# Shaping a nanobody against a DUF736 domain-containing protein

The target is a DUF736 domain-containing protein: MSTIGTFIRAGDIYTGTLLTLTLNVTVNIVPTDRNSDQGPDYRIYWGSVDCGAAWKRTNEAGRECLSVKIDDPAFPHPIYASLYPDDEPGLFNLVWKRPKG

The starting nanobody, numbered sequentially along its chain: QVQLQESGGGLVQPGGSLRLSCAASGFTEPLLFMGWVRQAPGEGREWVSAIIDSDDRAYYADSVKGRFTIARDNVKNTLYLLMDSLKSDDTAVYYCARITVDYARGGKIYKYWGQGTQVTVSS

Backbone model:
Amino acid sequence: MSTIGTFIRAGDIYTGTLLTLTLNVTVNIVPTDRNSDQGPDYRIYWGSVDCGAAWKRTNEAGRECLSVKIDDPAFPHPIYASLYPDDEPGLFNLVWKRPKG
Amino acid sequence: QVQLQESGGGLVQPGGSLRLSCAASGFTEPLLFMGWVRQAPGEGREWVSAIIDSDDRAYYADSVKGRFTIARDNVKNTLYLLMDSLKSDDTAVYYCARITVDYARGGKIYKYWGQGTQVTVSS
């Protein structure tokens, strides 16, 4: 398990930085209008580039978190991660775990 | 050695304006975010506005959008919050905040806060 990003929440948007051995990029997690569609609760952008989606979930403690998918042609597979609240209110950690085969 | 120093708070009537300033010094690690966090009596802290260093875009809480403006002066290493159309609900201590990263320590994140400046909106 690794923390691969740090985000703040300002209004309905999560904004933050992906930080791994090969990534240091800023992304925005922006709410969608879901009233007419089945789809994610959020889209994820690098600048103007749509690079992923997120879905609201409730963790075992009853707190809201996000399931996050980020993809890029340079990735061998999409990144699937979870955005959890930090102990500091308004901060969030993006946590990644290597999938089992 | 690192310091964040807020100023510009005070007492103002509803509908009034204030400008908060935050001077930063002593920081040597790369910046991820800088912004303003407020805390009203008996409540938790709330991020009201932030700038992401890499794209210089401003983000605002819904409660202040359209009324507050964040700006930075990289020459003076100073962050500003221009507050217009103030409401009683804006009464809080306002903290300047920085989130930095230390690549030499494996990308460890550091969170820095100023001492706070009181903003009181009272009729």
């Amino acid at each position: 398990m690794s923390t691969i990003g740090t985000f703040i929440r300002a209004g309905d948007i999560y904004t933050g930085t992906l930080l791994t051995l090969t990534l240091n990029v800023t992304v925005n997690i922006v709410p969608t209008d879901r009233n007419s569609d089945q789809g994610p609760d959020y889209r994820i952008y690098w600048g103007s580039v749509d690079c992923g989606a997120a879905w609201k979930r409730t963790n075992e403690a009853g707190r809201e978190c996000l399931s996050v998918k980020i993809d890029d042609p340079a990735f061998p597979h999409p990144i699937y991660a979870s955005l959890y609240p930090d102990d500091e209110p308004g901060l969030f950690n993006l946590v990644w775990k290597r999938p089992k085969g | 050695q690192v310091q964040l120093q807020e100023s510009g708070g005070g007492l103002v009537q509803p509908g009034g304006s204030l400008r908060l300033s935050c001077a930063a010094s002593g920081f040597t690690e790369p910046l991820l975010f800088m912004g303003w966090v407020r805390q009203a009596p008996g409540e938790g802290r709330e991020w009201v506005s932030a700038i992401i260093d890499s794209d210089d875009r401003a983000y605002y809480a819904d409660s202040v959008k359209g009324r507050f403006t964040i700006a930075r002066d990289n020459v003076k290493n100073t962050l500003y919050l221009l507050m217009d159309s103030l409401k009683s609900d804006d009464t809080a201590v306002y903290y300047c905040a920085r989130i930095t990263v230390d690549y030499a320590r494996g990308g460890k994140i550091y969170k820095y806060w100023g001492q706070g400046t009181q903003v009181t909106v009272s009729s």

All structures and binding effects here are computed, not measured, and may be mistaken.

## CDR1 and CDR2 on the target's strands

The first variant combines L32Q and F33V in CDR1. The binder's L32 rests on target T17, while its F33 covers target T6, I8, T15 and G16. This variant is predicted to underperform the starting nanobody, which remains the working design. The variant cannot be placed reliably on the target, but both substitutions plausibly remove nonpolar packing.

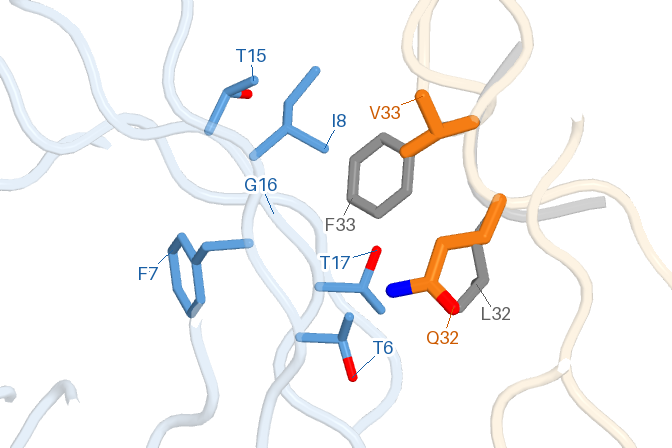
L32Q and F33V overlaid on the earlier pose near target T6, I8 and T17, with old side chains gray, new ones orange and target residues blue. Each close-up shows one of several predicted models, with close polar atoms joined by dashes; the text counts only contacts that most of the models share.

In CDR2, R57K changes a residue that grazes target N28 and G47, and Y59W replaces a tyrosine that touches target T15 and hydrogen-bonds to N28. The variant should bind less tightly than the working design. Its geometry is uncertain, though tryptophan may be too bulky here.

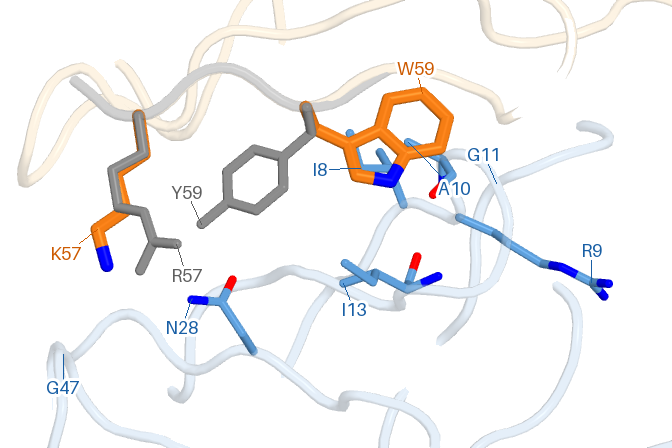
R57K and Y59W overlaid on the earlier pose near target I8, N28 and G47.

L32F puts a ring where leucine meets target T17, and V101Q alters a CDR3 residue that brushes target L19. The predicted takeaway is that binding deteriorates. With no dependable structure, neither the added bulk nor the added polarity can be singled out.

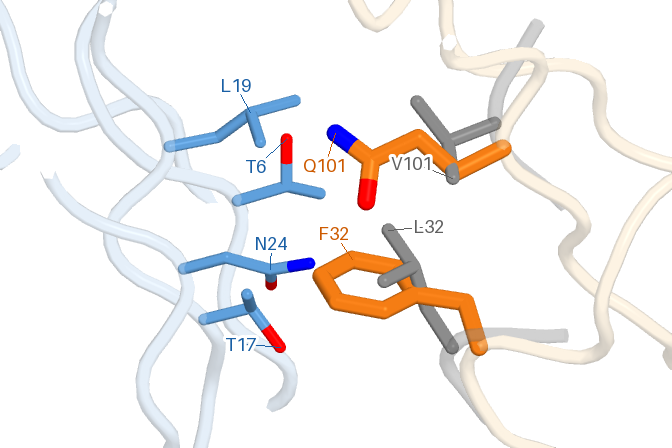
L32F and V101Q overlaid on the earlier pose near target T17 and L19.

## CDR3 and its partner loops

S54K replaces a CDR2 serine hydrogen-bonded to target T26. Alongside it, K111F replaces a CDR3 lysine that forms a salt bridge with target D86 and leans on L91. The binder is expected to fall behind the working design. Its new contacts are unclear, but phenylalanine cannot supply that charge pairing.

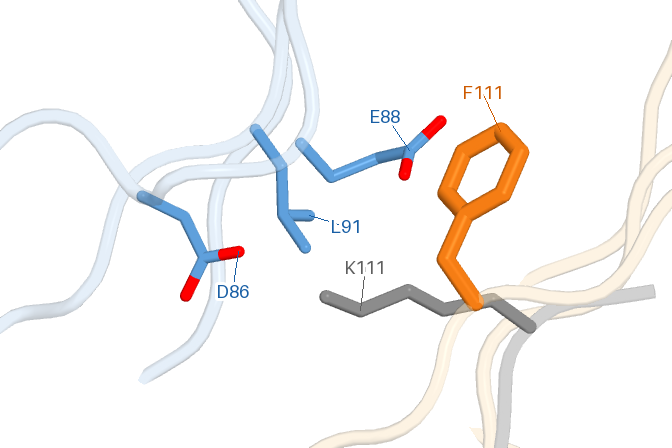
K111F beside target D86, E88 and L91.

L32D places a charge at the contact with target T17, while G107S adds a side chain where CDR3 skims target L19. This variant should hold the target less tightly. No clear pose emerges, although stripping water from an aspartate could be costly.

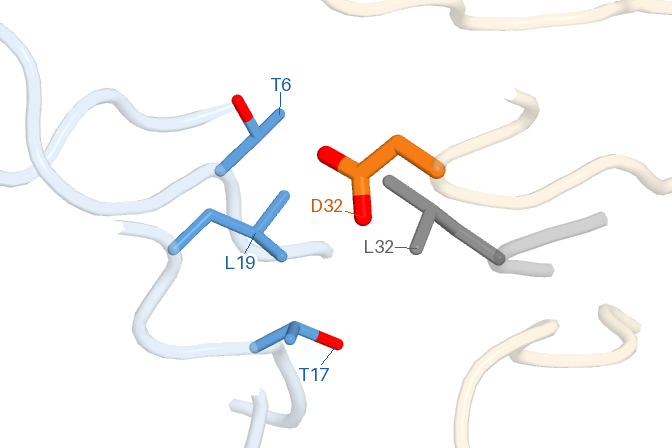
L32D beside target T6, T17 and L19.

R57K returns at the fringe of target N28 and G47, now with Y103T, which removes a CDR3 ring lying against target L19. Predicted binding holds steady, and the working design stays. The placement is uncertain, but neither original side chain seems essential, which casts suspicion on Y59W in the earlier pairing.

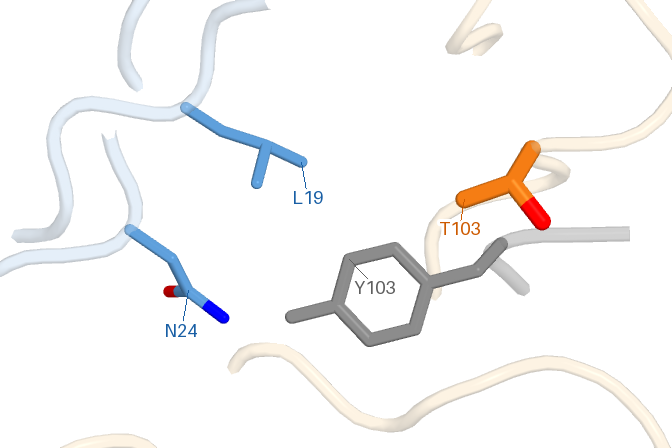
Y103T beside target L19 and N24.

## Side chains over target T6, I8 and T15

F33N swaps the ring covering target T6, I8, T15 and G16 for a small amide, and I109T changes a CDR3 residue just reaching target T6. In the prediction, the binder underperforms the working design. No reliable pose is available, but the result echoes the earlier variant that lost this ring.

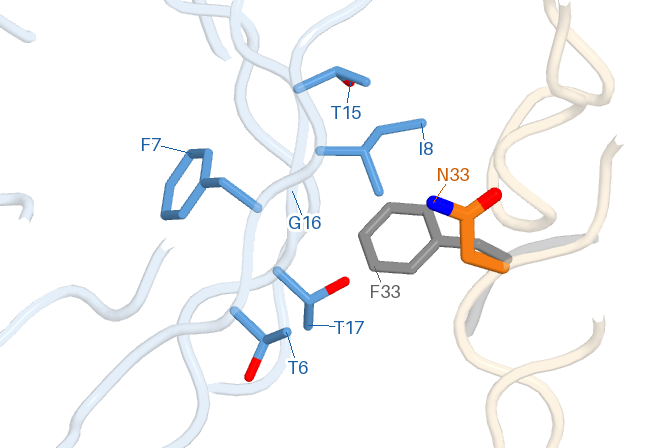
F33N overlaid on the earlier pose near target T6, I8, T15 and G16.

I52F enlarges a CDR2 side chain resting on target T15 and T26, while Y59I removes the tyrosine contacting target T15 and N28. The variant should bind far more tightly, and it becomes the working design.

The pose shifts. F52 now covers target T15, G16 and T26, and I59 lies against target I8 and T15. The binder's F33 reaches target L91, and its W47 and S54 gain hydrogen bonds to the target backbone at P89 and T26, respectively. Binder D62 also moves away from the like-charged target D12. Better nonpolar fit probably outweighs the tyrosine's lost hydrogen bond, though neither substitution can take the credit alone.

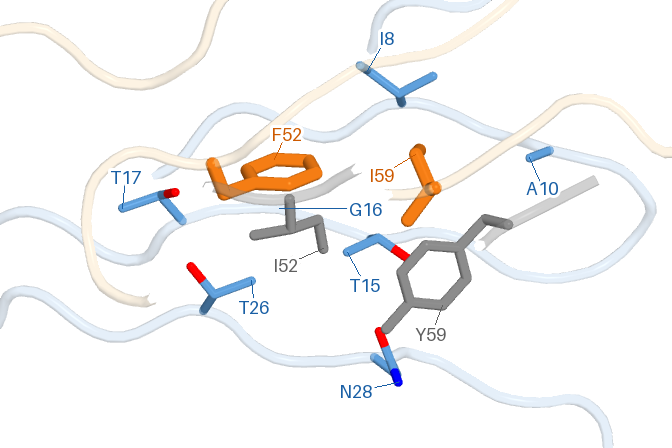
I52F and Y59I beside target I8, T15, G16, T26 and N28.

F33N comes back with I109S. The binder's F33 now sits on target T6, I8 and L91, while its I109 grazes target T3 and T6. Here, computed binding deteriorates sharply. The contacts cannot be resolved, but small polar residues would likely leave this patch poorly covered.

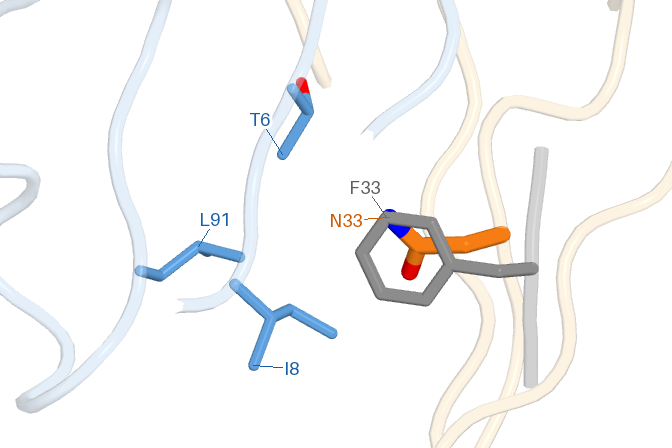
F33N beside target T6, I8 and L91.

## Polar contacts at target T26 and D86

F52Y adds a hydroxyl to the ring over target T15, G16 and T26. S54T adds a methyl to the serine that hydrogen-bonds with target T26, including its backbone. The binder is predicted to trail the working design by a wide margin. Lacking a trustworthy pose, one can only infer that space here may be tight.

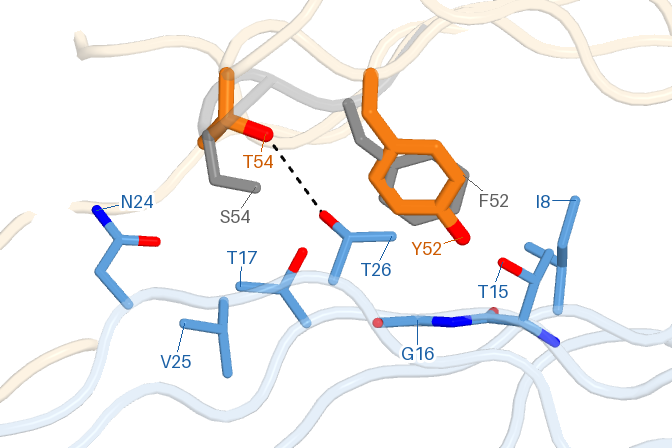
F52Y and S54T beside target T15, G16, V25 and T26.

D55G removes a CDR2 side chain touching target T26, and K111Q neutralizes the lysine paired with target D86. This variant should bind much less tightly. Its structure is uncertain, and the lost salt bridge, lost packing or a floppier loop could each contribute.

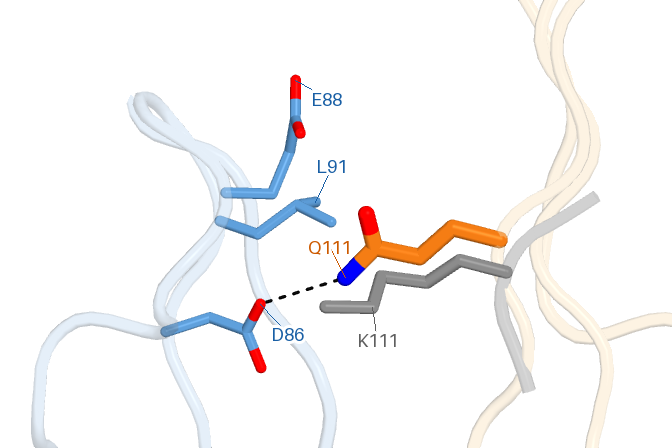
K111Q beside target D86, E88 and L91.

## Around target L19 and T20

L32I and Y103D change two binder residues that both now contact target L19. The modelled result is that binding holds steady, and neither is kept. I32 settles on target T6 and T17, while D103 has no lasting partner. As before, the binder's Y103 looks dispensable.

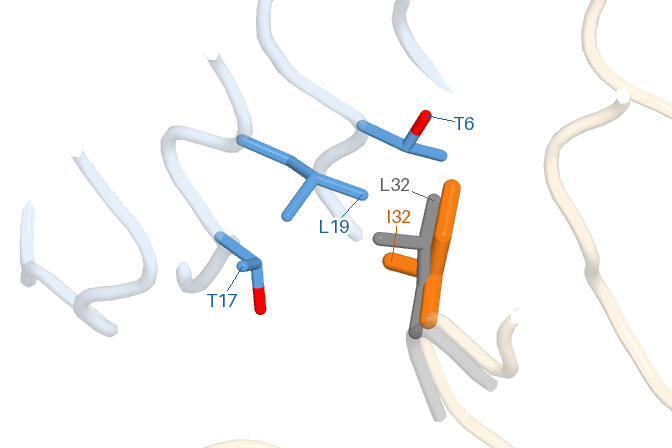
L32I beside target T6, T17 and L19.

D56G in CDR2 and G107L in CDR3 alter positions with no consistent target contact. The binder is predicted to outperform the working design, and both substitutions carry forward. G56 still has no steady partner, but L107 reaches target T20. Binder S54 also picks up target V25, while W47 loses its hydrogen bond to target P89. The leucine plausibly extends the interface, and the glycine may help CDR2 settle.

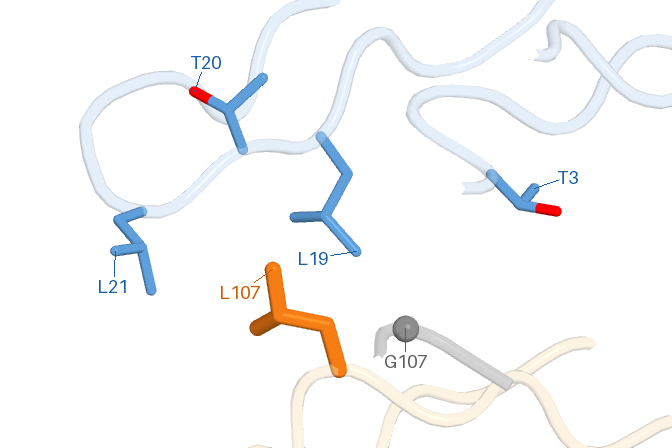
G107L beside target T3, L19, T20 and L21.

## The rings at binder positions 33 and 52

F33L shrinks the side chain on target T6, I8 and L91, while F52W enlarges the one now spanning target I8, T15, G16 and T26. The variant should bind far less tightly. W52 spreads to target T6 and T17 but leaves T26, and L33 retains only target I8. Apparently, the two positions cannot simply trade bulk.

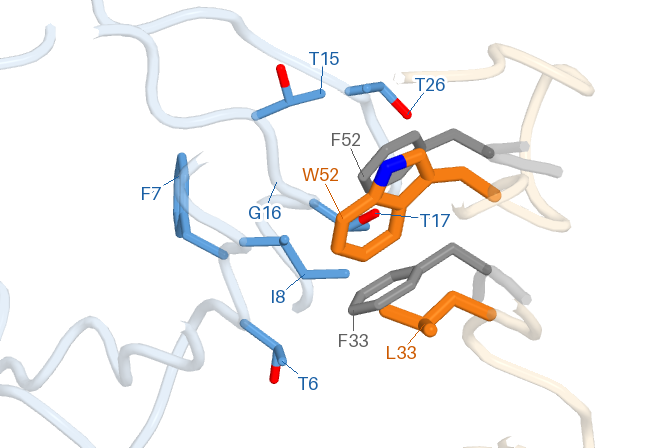
F33L and F52W beside target T6, I8, T15, T17 and T26.

F33M and F52Q replace the same rings, on either side of target I8, with flexible chains. Predicted binding drops steeply. M33 touches only target I8, and Q52 gains a hydrogen bond to target T17 but gives up I8 and T15. That bond seems a poor exchange for broad aromatic packing.

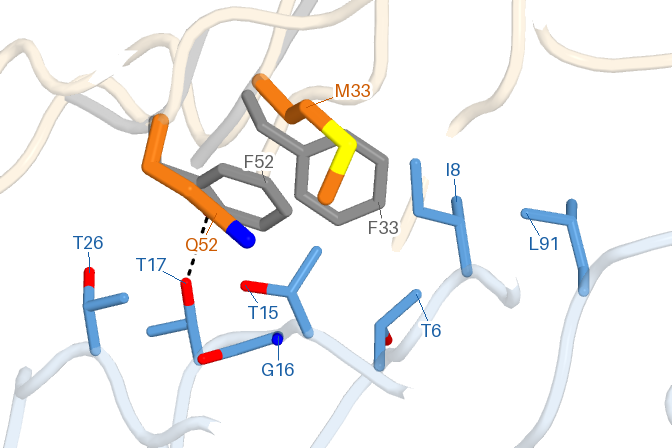
F33M and F52Q beside target I8, T15, T17, T26 and L91.

L32F adds a ring at the contact with target L19, while F52L removes the one over target I8, T15, G16 and T26. The binder is expected to do far worse than the working design. It has no dependable pose, but leucine may cover the flat surface at target G16 less well than phenylalanine.

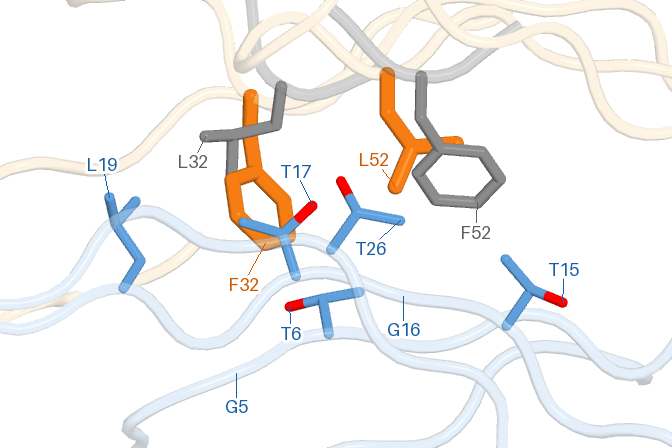
L32F and F52L beside target T15, G16, L19 and T26.

## The flanks of CDR2 and CDR3

D55L replaces the aspartate against target T26, and I109L reshapes a side chain skimming target T6 and L19. This variant should bind much more weakly. L55 still touches target T26 and L109 rests on target T6, so the local contacts do not explain it. Elsewhere, binder S54 loses target V25 and binder R57 loses a hydrogen bond to target N28, perhaps reflecting a disturbed CDR2.

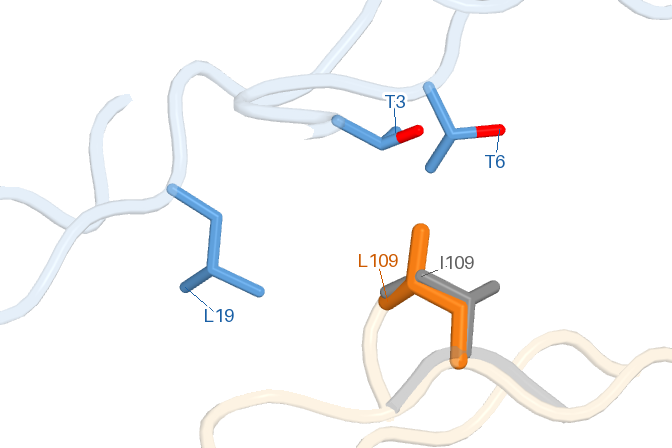
I109L beside target T3, T6 and L19.

S54D puts a charge where serine meets target V25 and T26, and K111Y replaces the lysine on target D86 and L91. The computed takeaway is weaker binding. Y111 hydrogen-bonds to target D86 and N93 and lies against E88 and L91, but the salt bridge is gone. D54 keeps only the backbone hydrogen bond to target T26. The added contacts seemingly fail to repay these losses.

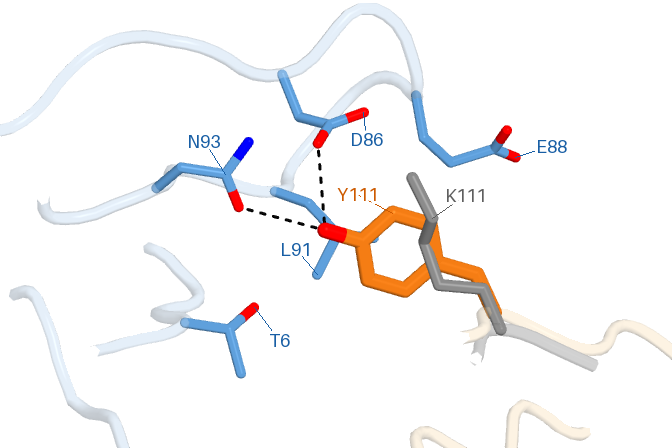
K111Y beside target D86, E88, L91 and N93.

D53E lengthens a CDR2 residue with no steady target contact, and R57S shortens the arginine hydrogen-bonded to target N28. The binder is predicted to outperform the working design, and both substitutions are kept. E53 still lacks a partner and S57 only brushes target T26. Binder L32 gains target T17, while framework R45 loses a salt bridge to target E88. These contacts do not readily explain the gain.

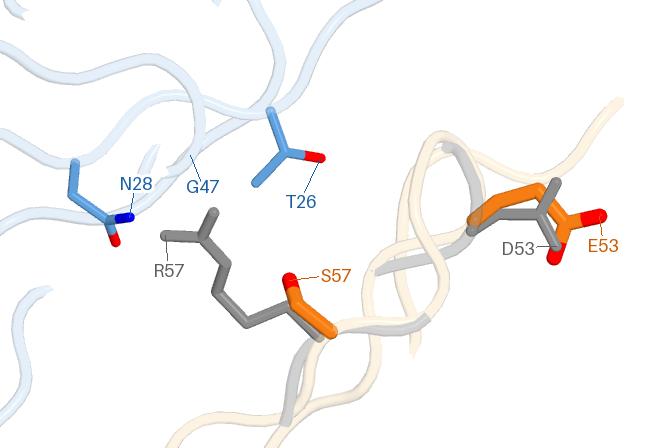
D53E and R57S beside target T26, N28 and G47.

## The whole interface

The best design carries I52F, D53E, D56G, R57S, Y59I and G107L, and is predicted to bind far better than the start: QVQLQESGGGLVQPGGSLRLSCAASGFTEPLLFMGWVRQAPGEGREWVSAIFESDGSAIYADSVKGRFTIARDNVKNTLYLLMDSLKSDDTAVYYCARITVDYARGLKIYKYWGQGTQVTVSS

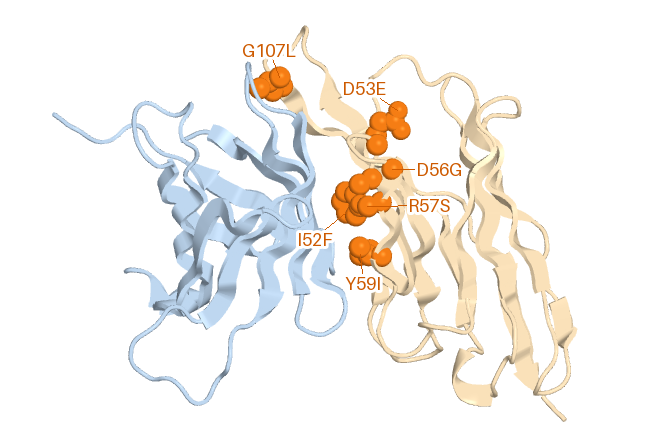
The final complex, with the target pale blue, the binder pale orange and side chains that differ from the start as orange spheres.

The predictions favor a nonpolar core over target T6, I8, T15, G16 and L91, made of phenylalanines at binder positions 33 and 52 and isoleucine at 59, next to framework W47. Around it, they favor small S54 and polar D55 for hydrogen bonds to target T26, positive K111 opposite target D86, and leucine or isoleucine at binder position 32. Leucine at 107, tested only together with G56, extends the binder to target T20.

Binder positions 57 and 103 appear more forgiving. The changes to avoid, judging from paired substitutions, are replacing either core phenylalanine, enlarging S54, replacing D55, neutralizing K111, and putting a polar or aromatic residue at 32.